Biochemist: The target is a bacterial restriction endonuclease subunit S, possibly just one domain: MNKLKRHNFCLLKDIVTIKKSIEPGSDSYDTEGLPFIRVADYDKNGISKPAKYLSEKFYNENQTLLKNLMPKKNTILFSKDGSIGIAYLLTEDLYGITSGAILHLDIKNKKEILPEYITLVLNSAAVKMQAERDTGGSIIQHWQLTAIENIIIPVVPIAIQREIAELINMSFTLKAESKALLEKAKKLVEDEIEK

The starting minibinder is: SSKPSLEELEDLLDELSDLFDDDDYDADEVIEIAEQLIKYASESGMHGARDLFRQLFEAVKQHERVKSLAASFAEEFIQ

Predicted starting complex, target first:
Amino acid sequence: MNKLKRHNFCLLKDIVTIKKSIEPGSDSYDTEGLPFIRVADYDKNGISKPAKYLSEKFYNENQTLLKNLMPKKNTILFSKDGSIGIAYLLTEDLYGITSGAILHLDIKNKKEILPEYITLVLNSAAVKMQAERDTGGSIIQHWQLTAIENIIIPVVPIAIQREIAELINMSFTLKAESKALLEKAKKLVEDEIEK
Amino acid sequence: SSKPSLEELEDLLDELSDLFDDDDYDADEVIEIAEQLIKYASESGMHGARDLFRQLFEAVKQHERVKSLAASFAEEFIQ
């Protein structure tokens, strides 16, 4: 009905490629091996320790497939089942496999759209509202791939996107600094105790 | 006793390490533990460790502030 300014909006499918992962059978799991990341094992802030691993046997039987499915730095994880609409931008290559409930989004043209910007947009209230309309607020959350492809994305000027990306990258740097400070402090305390 | 033992300090450090192993950790929990570590190190005379825990505390707080600023800034243009 009402047309928005077209140069200010696009569809998600026009700016990212969308890749599905796999659903291995329950007999492929083990207490150790290749990490298997489910929707419960990540959020917009990062990836937690996995509750499940793919067995060495399964890995050895499927090496080429699994290596090609491991998402790389700058891939965006995006949930379509369970807790839907959770976006996380990988800051490094992931050694692991995500469940089929998690899509892998890769930016088609970084000169037009920055991955840090899209990740924030995907986590926004506006996209959450689109998800709620598409799923009808169902108890069993499943977001159809075609609906995800048609998510409406605001495209702000690249200079604004760069400002947002700088803040996000500063955030990652501060997180890395805090972890380094903890390790330094632990060693200093250990040295004090053992003298 | 009135002051924490070395075992309690090690337990707090282990707890903080466990939280940091999960990139989706609860920042409020980290901040609370960092405050305890600062107080413990001060009371124990471990001034080098206290200074590192203080820097860690500030880095975690600034990390949360920057995350919030990025989200608020983006939201002005999305809505």
């Amino acid at each position: 009905m009402n047309k928005l300014k077209r140069h200010n909006f696009c569809l998600l499918k026009d700016i990212v490629t969308i890749k599905k992962s796999i659903e291995p059978g329950s007999d492929s799991y083990d207490t150790e091996g290749l990490p298997f990341i489910r929707v419960a094992d990540y959020d917009k802030n990062g990836i937690s320790k996995p509750a499940k691993y793919l067995s060495e046997k399964f890995y050895n039987e499927n090496q080429t497939l699994l290596k090609n499915l491991m998402p790389k730095k700058n891939t965006i994880l995006f949930s379509k089942d369970g807790s839907i609409g959770i976006a996380y931008l990988l800051t490094e290559d992931l050694y692991g496999i995500t469940s089929g409930a998690i899509l892998h989004l890769d930016i088609k043209n970084k000169k037009e759209i920055l991955p840090e910007y899209i990740t924030l947009v995907l986590n926004s209230a506006a996209v959450k509202m689109q998800a709620e309309r598409d799923t009808g607020g169902s108890i069993i959350q499943h977001w159809q791939l075609t609906a995800i492809e048609n998510i409406i994305i605001p495209v702000v000027p690249i200079a604004i996107q760069r400002e947002i990306a700088e803040l996000i990258n500063m955030s990652f740097t501060l997180k890395a600094e805090s972890k380094a400070l903890l390790e330094k402090a632990k060693k200093l305390v250990e040295d004090e105790i053992e003298k | 006793s009135s002051k924490p033992s070395l075992e309690e300090l090690e337990d707090l450090l282990d707890e903080l390490s466990d939280l940091f192993d999960d990139d989706d950790y609860d920042a409020d929990e980290v901040i609370e533990i960092a405050e305890q570590l600062i107080k413990y190190a001060s009371e124990s005379g471990m001034h080098g460790a206290r200074d590192l825990f203080r820097q860690l505390f500030e880095a975690v707080k600034q990390h949360e502030r920057v995350k919030s600023l990025a989200a608020s800034f983006a939201e002005e243009f999305i809505q």

Structural biologist: Every structure and binding outcome here is computed rather than measured.

Biochemist: What happens to binding if we change the binder by F20I+L56A+H63Y?

Structural biologist: It is predicted to improve, making this the incumbent. In helix 3, Y63 gives up histidine's hydrogen bonds to target S171 but still lies against S171 and K175. The smaller I20 and A56 both leave target S178, which now hydrogen-bonds to binder Y25. Making room may help, though no change is isolated.

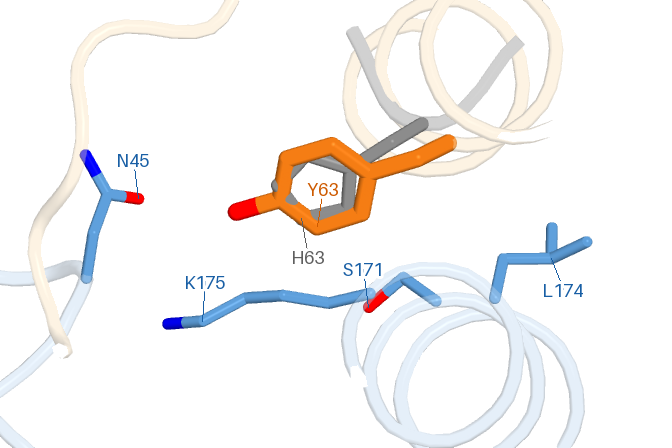
H63Y near target N45, S171, L174 and K175, with the old side chain gray, the new one orange and target residues blue. Only one of the repeated predictions is pictured each time, with dashes for its possible hydrogen bonds; the description keeps to bonds found in a majority of the models.

Biochemist: Does D14N+A70I bind better than the incumbent?

Structural biologist: Yes, in the prediction, and both changes carry forward. A70 reached only target L167, whereas I70 also meets L120, I164 and I168, plausibly filling a hydrophobic hollow. In helix 1, N14 takes over from binder S17 in hydrogen-bonding to target K186. Either change could contribute.

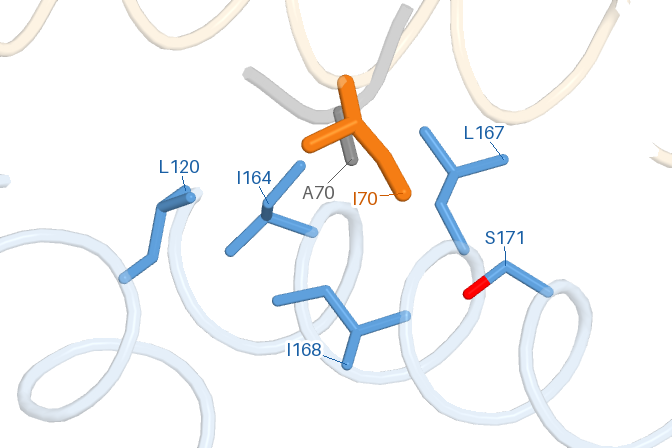
A70I with target L120, I164, L167, I168 and S171.

Biochemist: What is your verdict on L6F+A49F+Q55M?

Structural biologist: Neutral; predicted binding is flat, so the incumbent stays. Both phenylalanines spread onto target V189 and E192, while M55 rests on target L181 as glutamine did. Binder M46 loses E192, so the added bulk may merely redistribute packing.

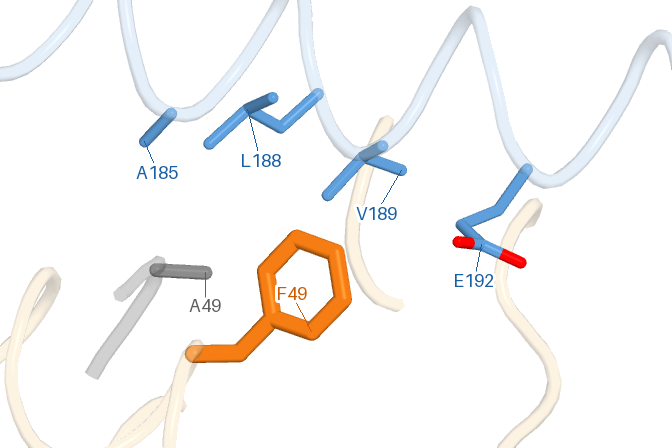
A49F with target A185, L188, V189 and E192.

Biochemist: Does Q55R+A56Q+F77M undermine what the incumbent does well?

Structural biologist: No, it keeps pace in the model, without replacing it. R55 retains target L181, Q56 adds a hydrogen bond to target S178, and M77 trades target I160 for V156. Binder N14 loses its bond to target K186, so gains and losses may cancel.

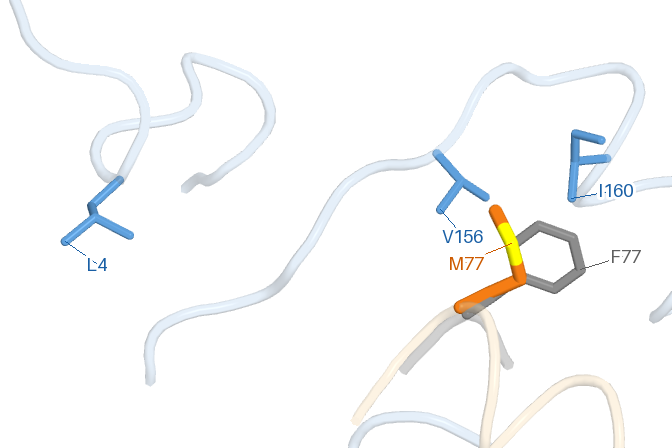
F77M with target L4, V156 and I160.

Biochemist: Is L9M+A59V+I78L harmful or helpful?

Structural biologist: Neither, by prediction, so it is set aside. M9 keeps target V189. V59 extends from target S178 to L174 and E177, and L78, near the binder's end, adds target Y117 and S124 to L120 and V121. The contacts don't explain why broader packing brings no gain.

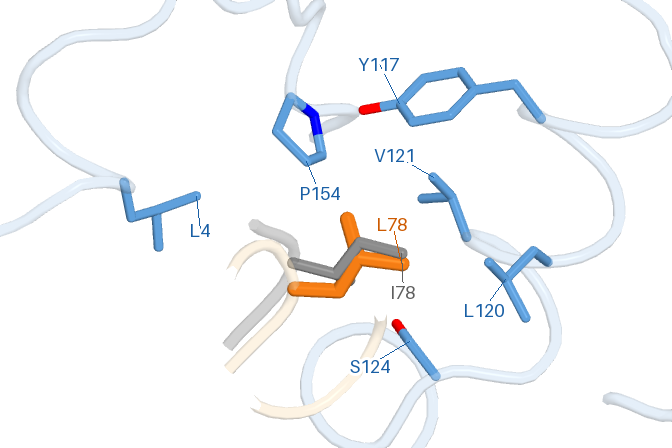
I78L with target L4, Y117, L120, V121, S124 and P154.

Biochemist: Where does L13N+I20D+F53V take binding?

Structural biologist: It is expected to weaken, so the incumbent stands. N13 loses leucine's packing on target K186, and D20 loses isoleucine's already faint contacts. V53 keeps target L182 but no longer reaches A185 or V189. Stripping nonpolar surface from helices 1 and 3 together probably loosens their shared grip.

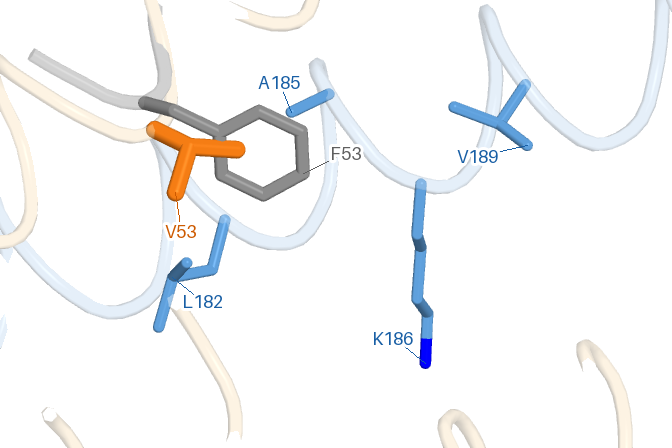
F53V with target L182, A185, K186 and V189.

Biochemist: Is I70F+E75Q+I78S an improvement on the incumbent?

Structural biologist: No, predicted binding falls sharply, and we discard it. The model cannot place this binder reliably, so I can only reason from the old contacts. Phenylalanine may overcrowd the hollow I70 occupied, and serine would hardly cover target L120 and V121. E75 had no lasting target contact.

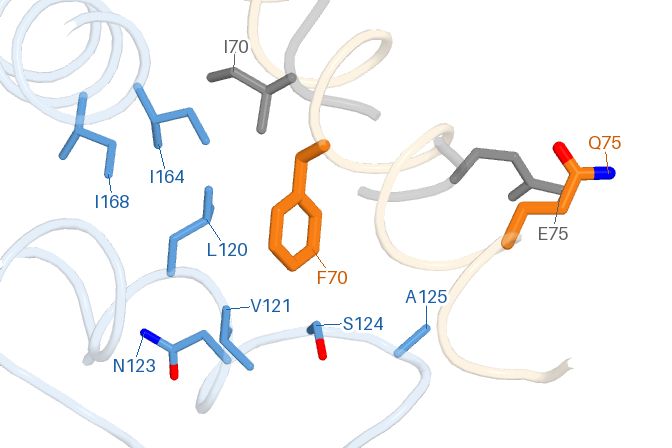
I70F and E75Q with target L120, V121, N123, S124, A125, I164 and I168.

Biochemist: How would you judge L9F+L13E+Y63W?

Structural biologist: Computed binding is level, and the incumbent remains. F9 still meets target V189. E13 lies along target K186 and adds a salt bridge, as binder N14 loses its bond there. W63 covers the same target residues as tyrosine and hydrogen-bonds to S171, so a larger ring seems tolerated.

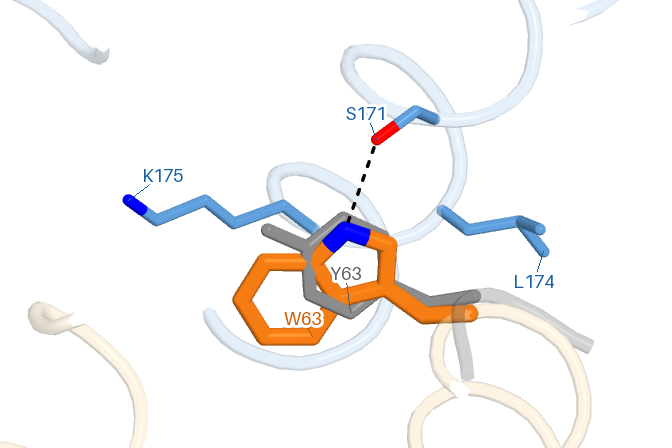
Y63W with target S171, L174 and K175.

Biochemist: Does L69Y+I78Q cost the incumbent anything?

Structural biologist: Yes, predicted binding declines, so neither change is kept. Y69 holds leucine's contact with target L167, but Q78 leaves target L120 and V121 for A125. Binder I70 and F73 also lose target I164 and I160, respectively. A polar residue at 78 may unseat this end of the helix.

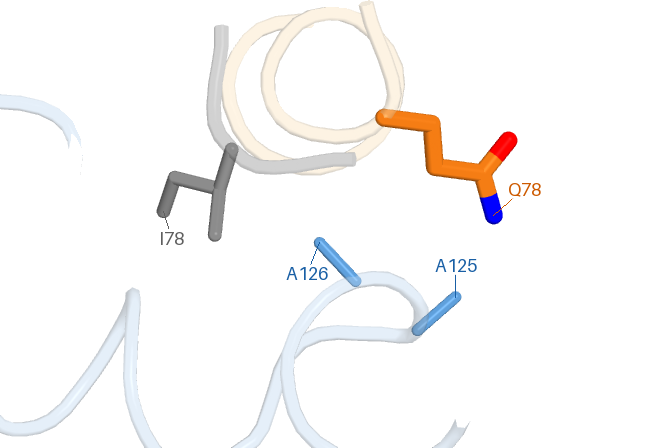
I78Q with target A125 and A126, the old binder laid onto the new pose.

Biochemist: Does L13M+S17G+L52Y help or harm?

Structural biologist: Neither, according to the model, and we keep the incumbent. M13 adds target V189 to K186, and Y52 adds target L181 and L188 to K184 and A185. G17 only grazes target L182, where serine had no stable contact. Glycine's poor helix propensity might offset the extra packing.

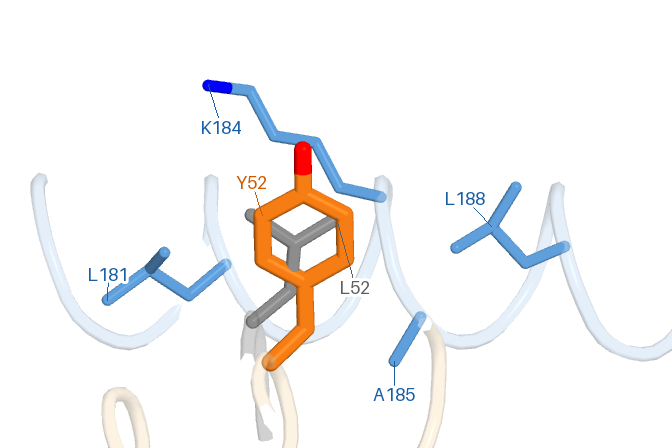
L52Y with target L181, K184, A185 and L188.

Biochemist: What happens with S68Q+E75R+F77N?

Structural biologist: Predicted binding is roughly unchanged, so nothing carries forward. Positions 68 and 75 make no persistent target contact before or after. N77 only brushes target K5, V156 and I160, where phenylalanine sat against I160. That ring seems dispensable here.

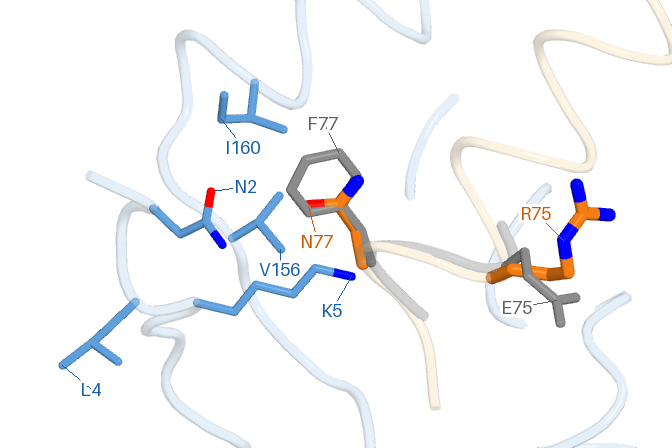
F77N and E75R with target N2, L4, K5, V156 and I160.

Biochemist: Compared with the incumbent, does S17L+A59V+I78L improve binding?

Structural biologist: Yes, it is predicted to, and it becomes the incumbent. L17 reaches target L182, which serine did not. V59 again adds target L174 and E177, and L78 adds target Y117 and S124. Those two changes gave no gain alongside L9M, which suggests that L17 helps, though M9 could have masked their benefit.

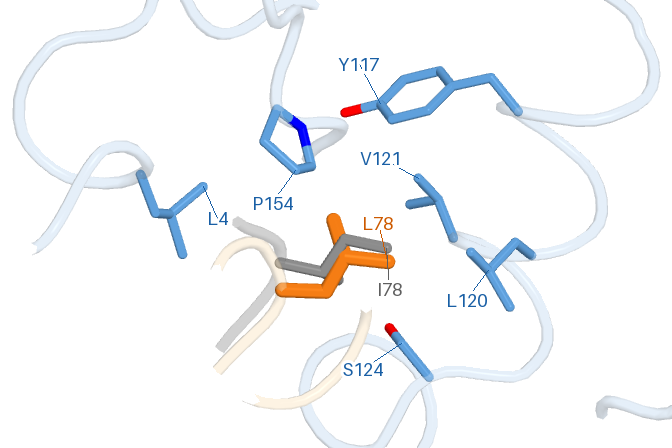
I78L with target L4, Y117, L120, V121, S124 and P154.

Biochemist: And your verdict on F53Y+Q55R+E76L?

Structural biologist: Unfavourable; modelled binding goes down, and the incumbent holds. Y53 keeps target A185 but loses L182, R55 stays on target L181, and L76 drops glutamate's glancing contacts with target M1 and K3. Since R55 was tolerated earlier, I suspect tyrosine's hydroxyl suits this nonpolar spot poorly, but it is not isolated.

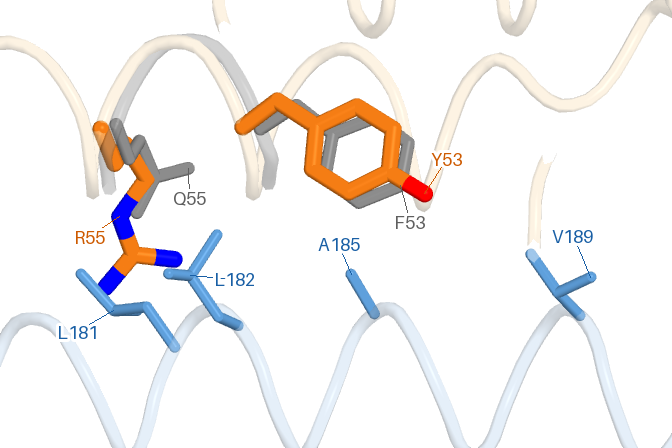
F53Y and Q55R with target L181, L182, A185 and V189.

Biochemist: Does S2R+D21K undercut the incumbent?

Structural biologist: No, it is predicted to keep pace, though it is not adopted. Position 2 stays clear of the target. K21 forfeits aspartate's salt bridge to target K179, while binder D23 gains one to target K175. These charge pairs may be interchangeable.

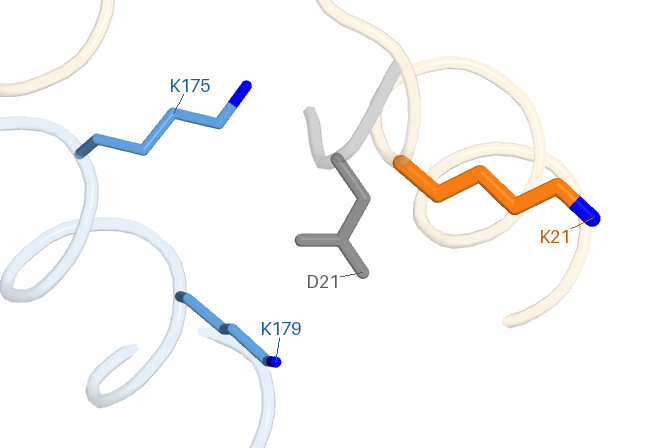
D21K with target K175 and K179.

Biochemist: Is F77T+L78R helpful or harmful?

Structural biologist: Very harmful, the prediction says, so it is dropped. T77 leaves target I160 for glancing contacts nearby. R78 abandons target Y117, L120, V121 and S124, just skimming A126, and binder I70 and F73 lose some packing too. As methionine and asparagine were tolerated at 77, the likelier cause is a charge where L78 covered a hydrophobic patch.

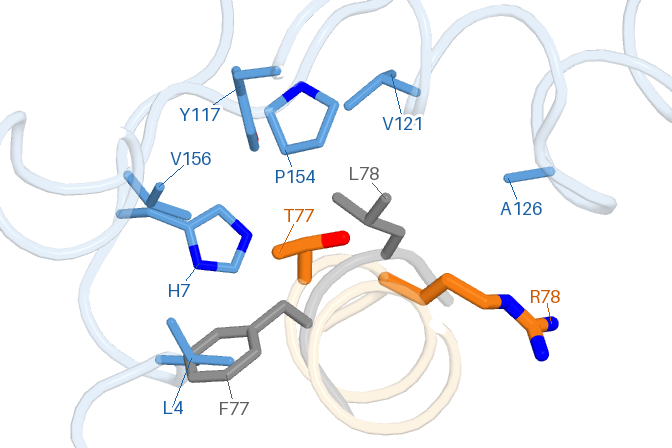
L78R and F77T with target L4, H7, Y117, V121, A126, P154 and V156.

Biochemist: Which design comes out best overall?

Structural biologist: The one carrying D14N+S17L+F20I+L56A+A59V+H63Y+A70I+I78L. It has a confidently modelled interface and is predicted to bind far better than the start: SSKPSLEELEDLLNELLDLIDDDDYDADEVIEIAEQLIKYASESGMHGARDLFRQAFEVVKQYERVKSLIASFAEEFLQ

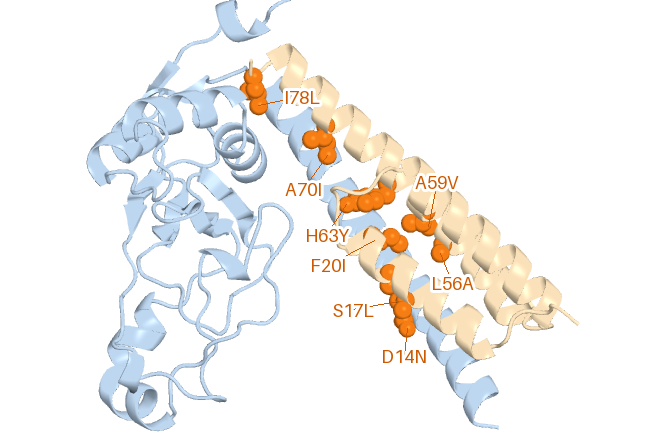
The final complex, with the target pale blue, the binder pale orange and side chains that differ from the start as orange spheres.

Biochemist: So what does this target want from a binder?

Structural biologist: The predictions favor nonpolar packing along its long terminal helix and the adjoining patch, though every change was assessed in combination. At that patch, they favor binder isoleucine at 70 among target L120, I164, L167 and I168, with F73 alongside, and leucine or isoleucine at 78 over target L120 and V121.

Along the helix, they favor a large aromatic at binder 63 against target S171 to K175, a compact residue such as valine at 59, and phenylalanine at 53 with leucine at 17 around target L182. Binder 13 seems to need enough length to lie along target K186, as leucine, methionine and glutamate do.

Binder 9, 55 and 77 appear more forgiving, and extra bulk or individual polar bonds often bring no predicted gain. Above all, avoid polar or charged residues at 78, and be wary of phenylalanine at 70 or replacing F53.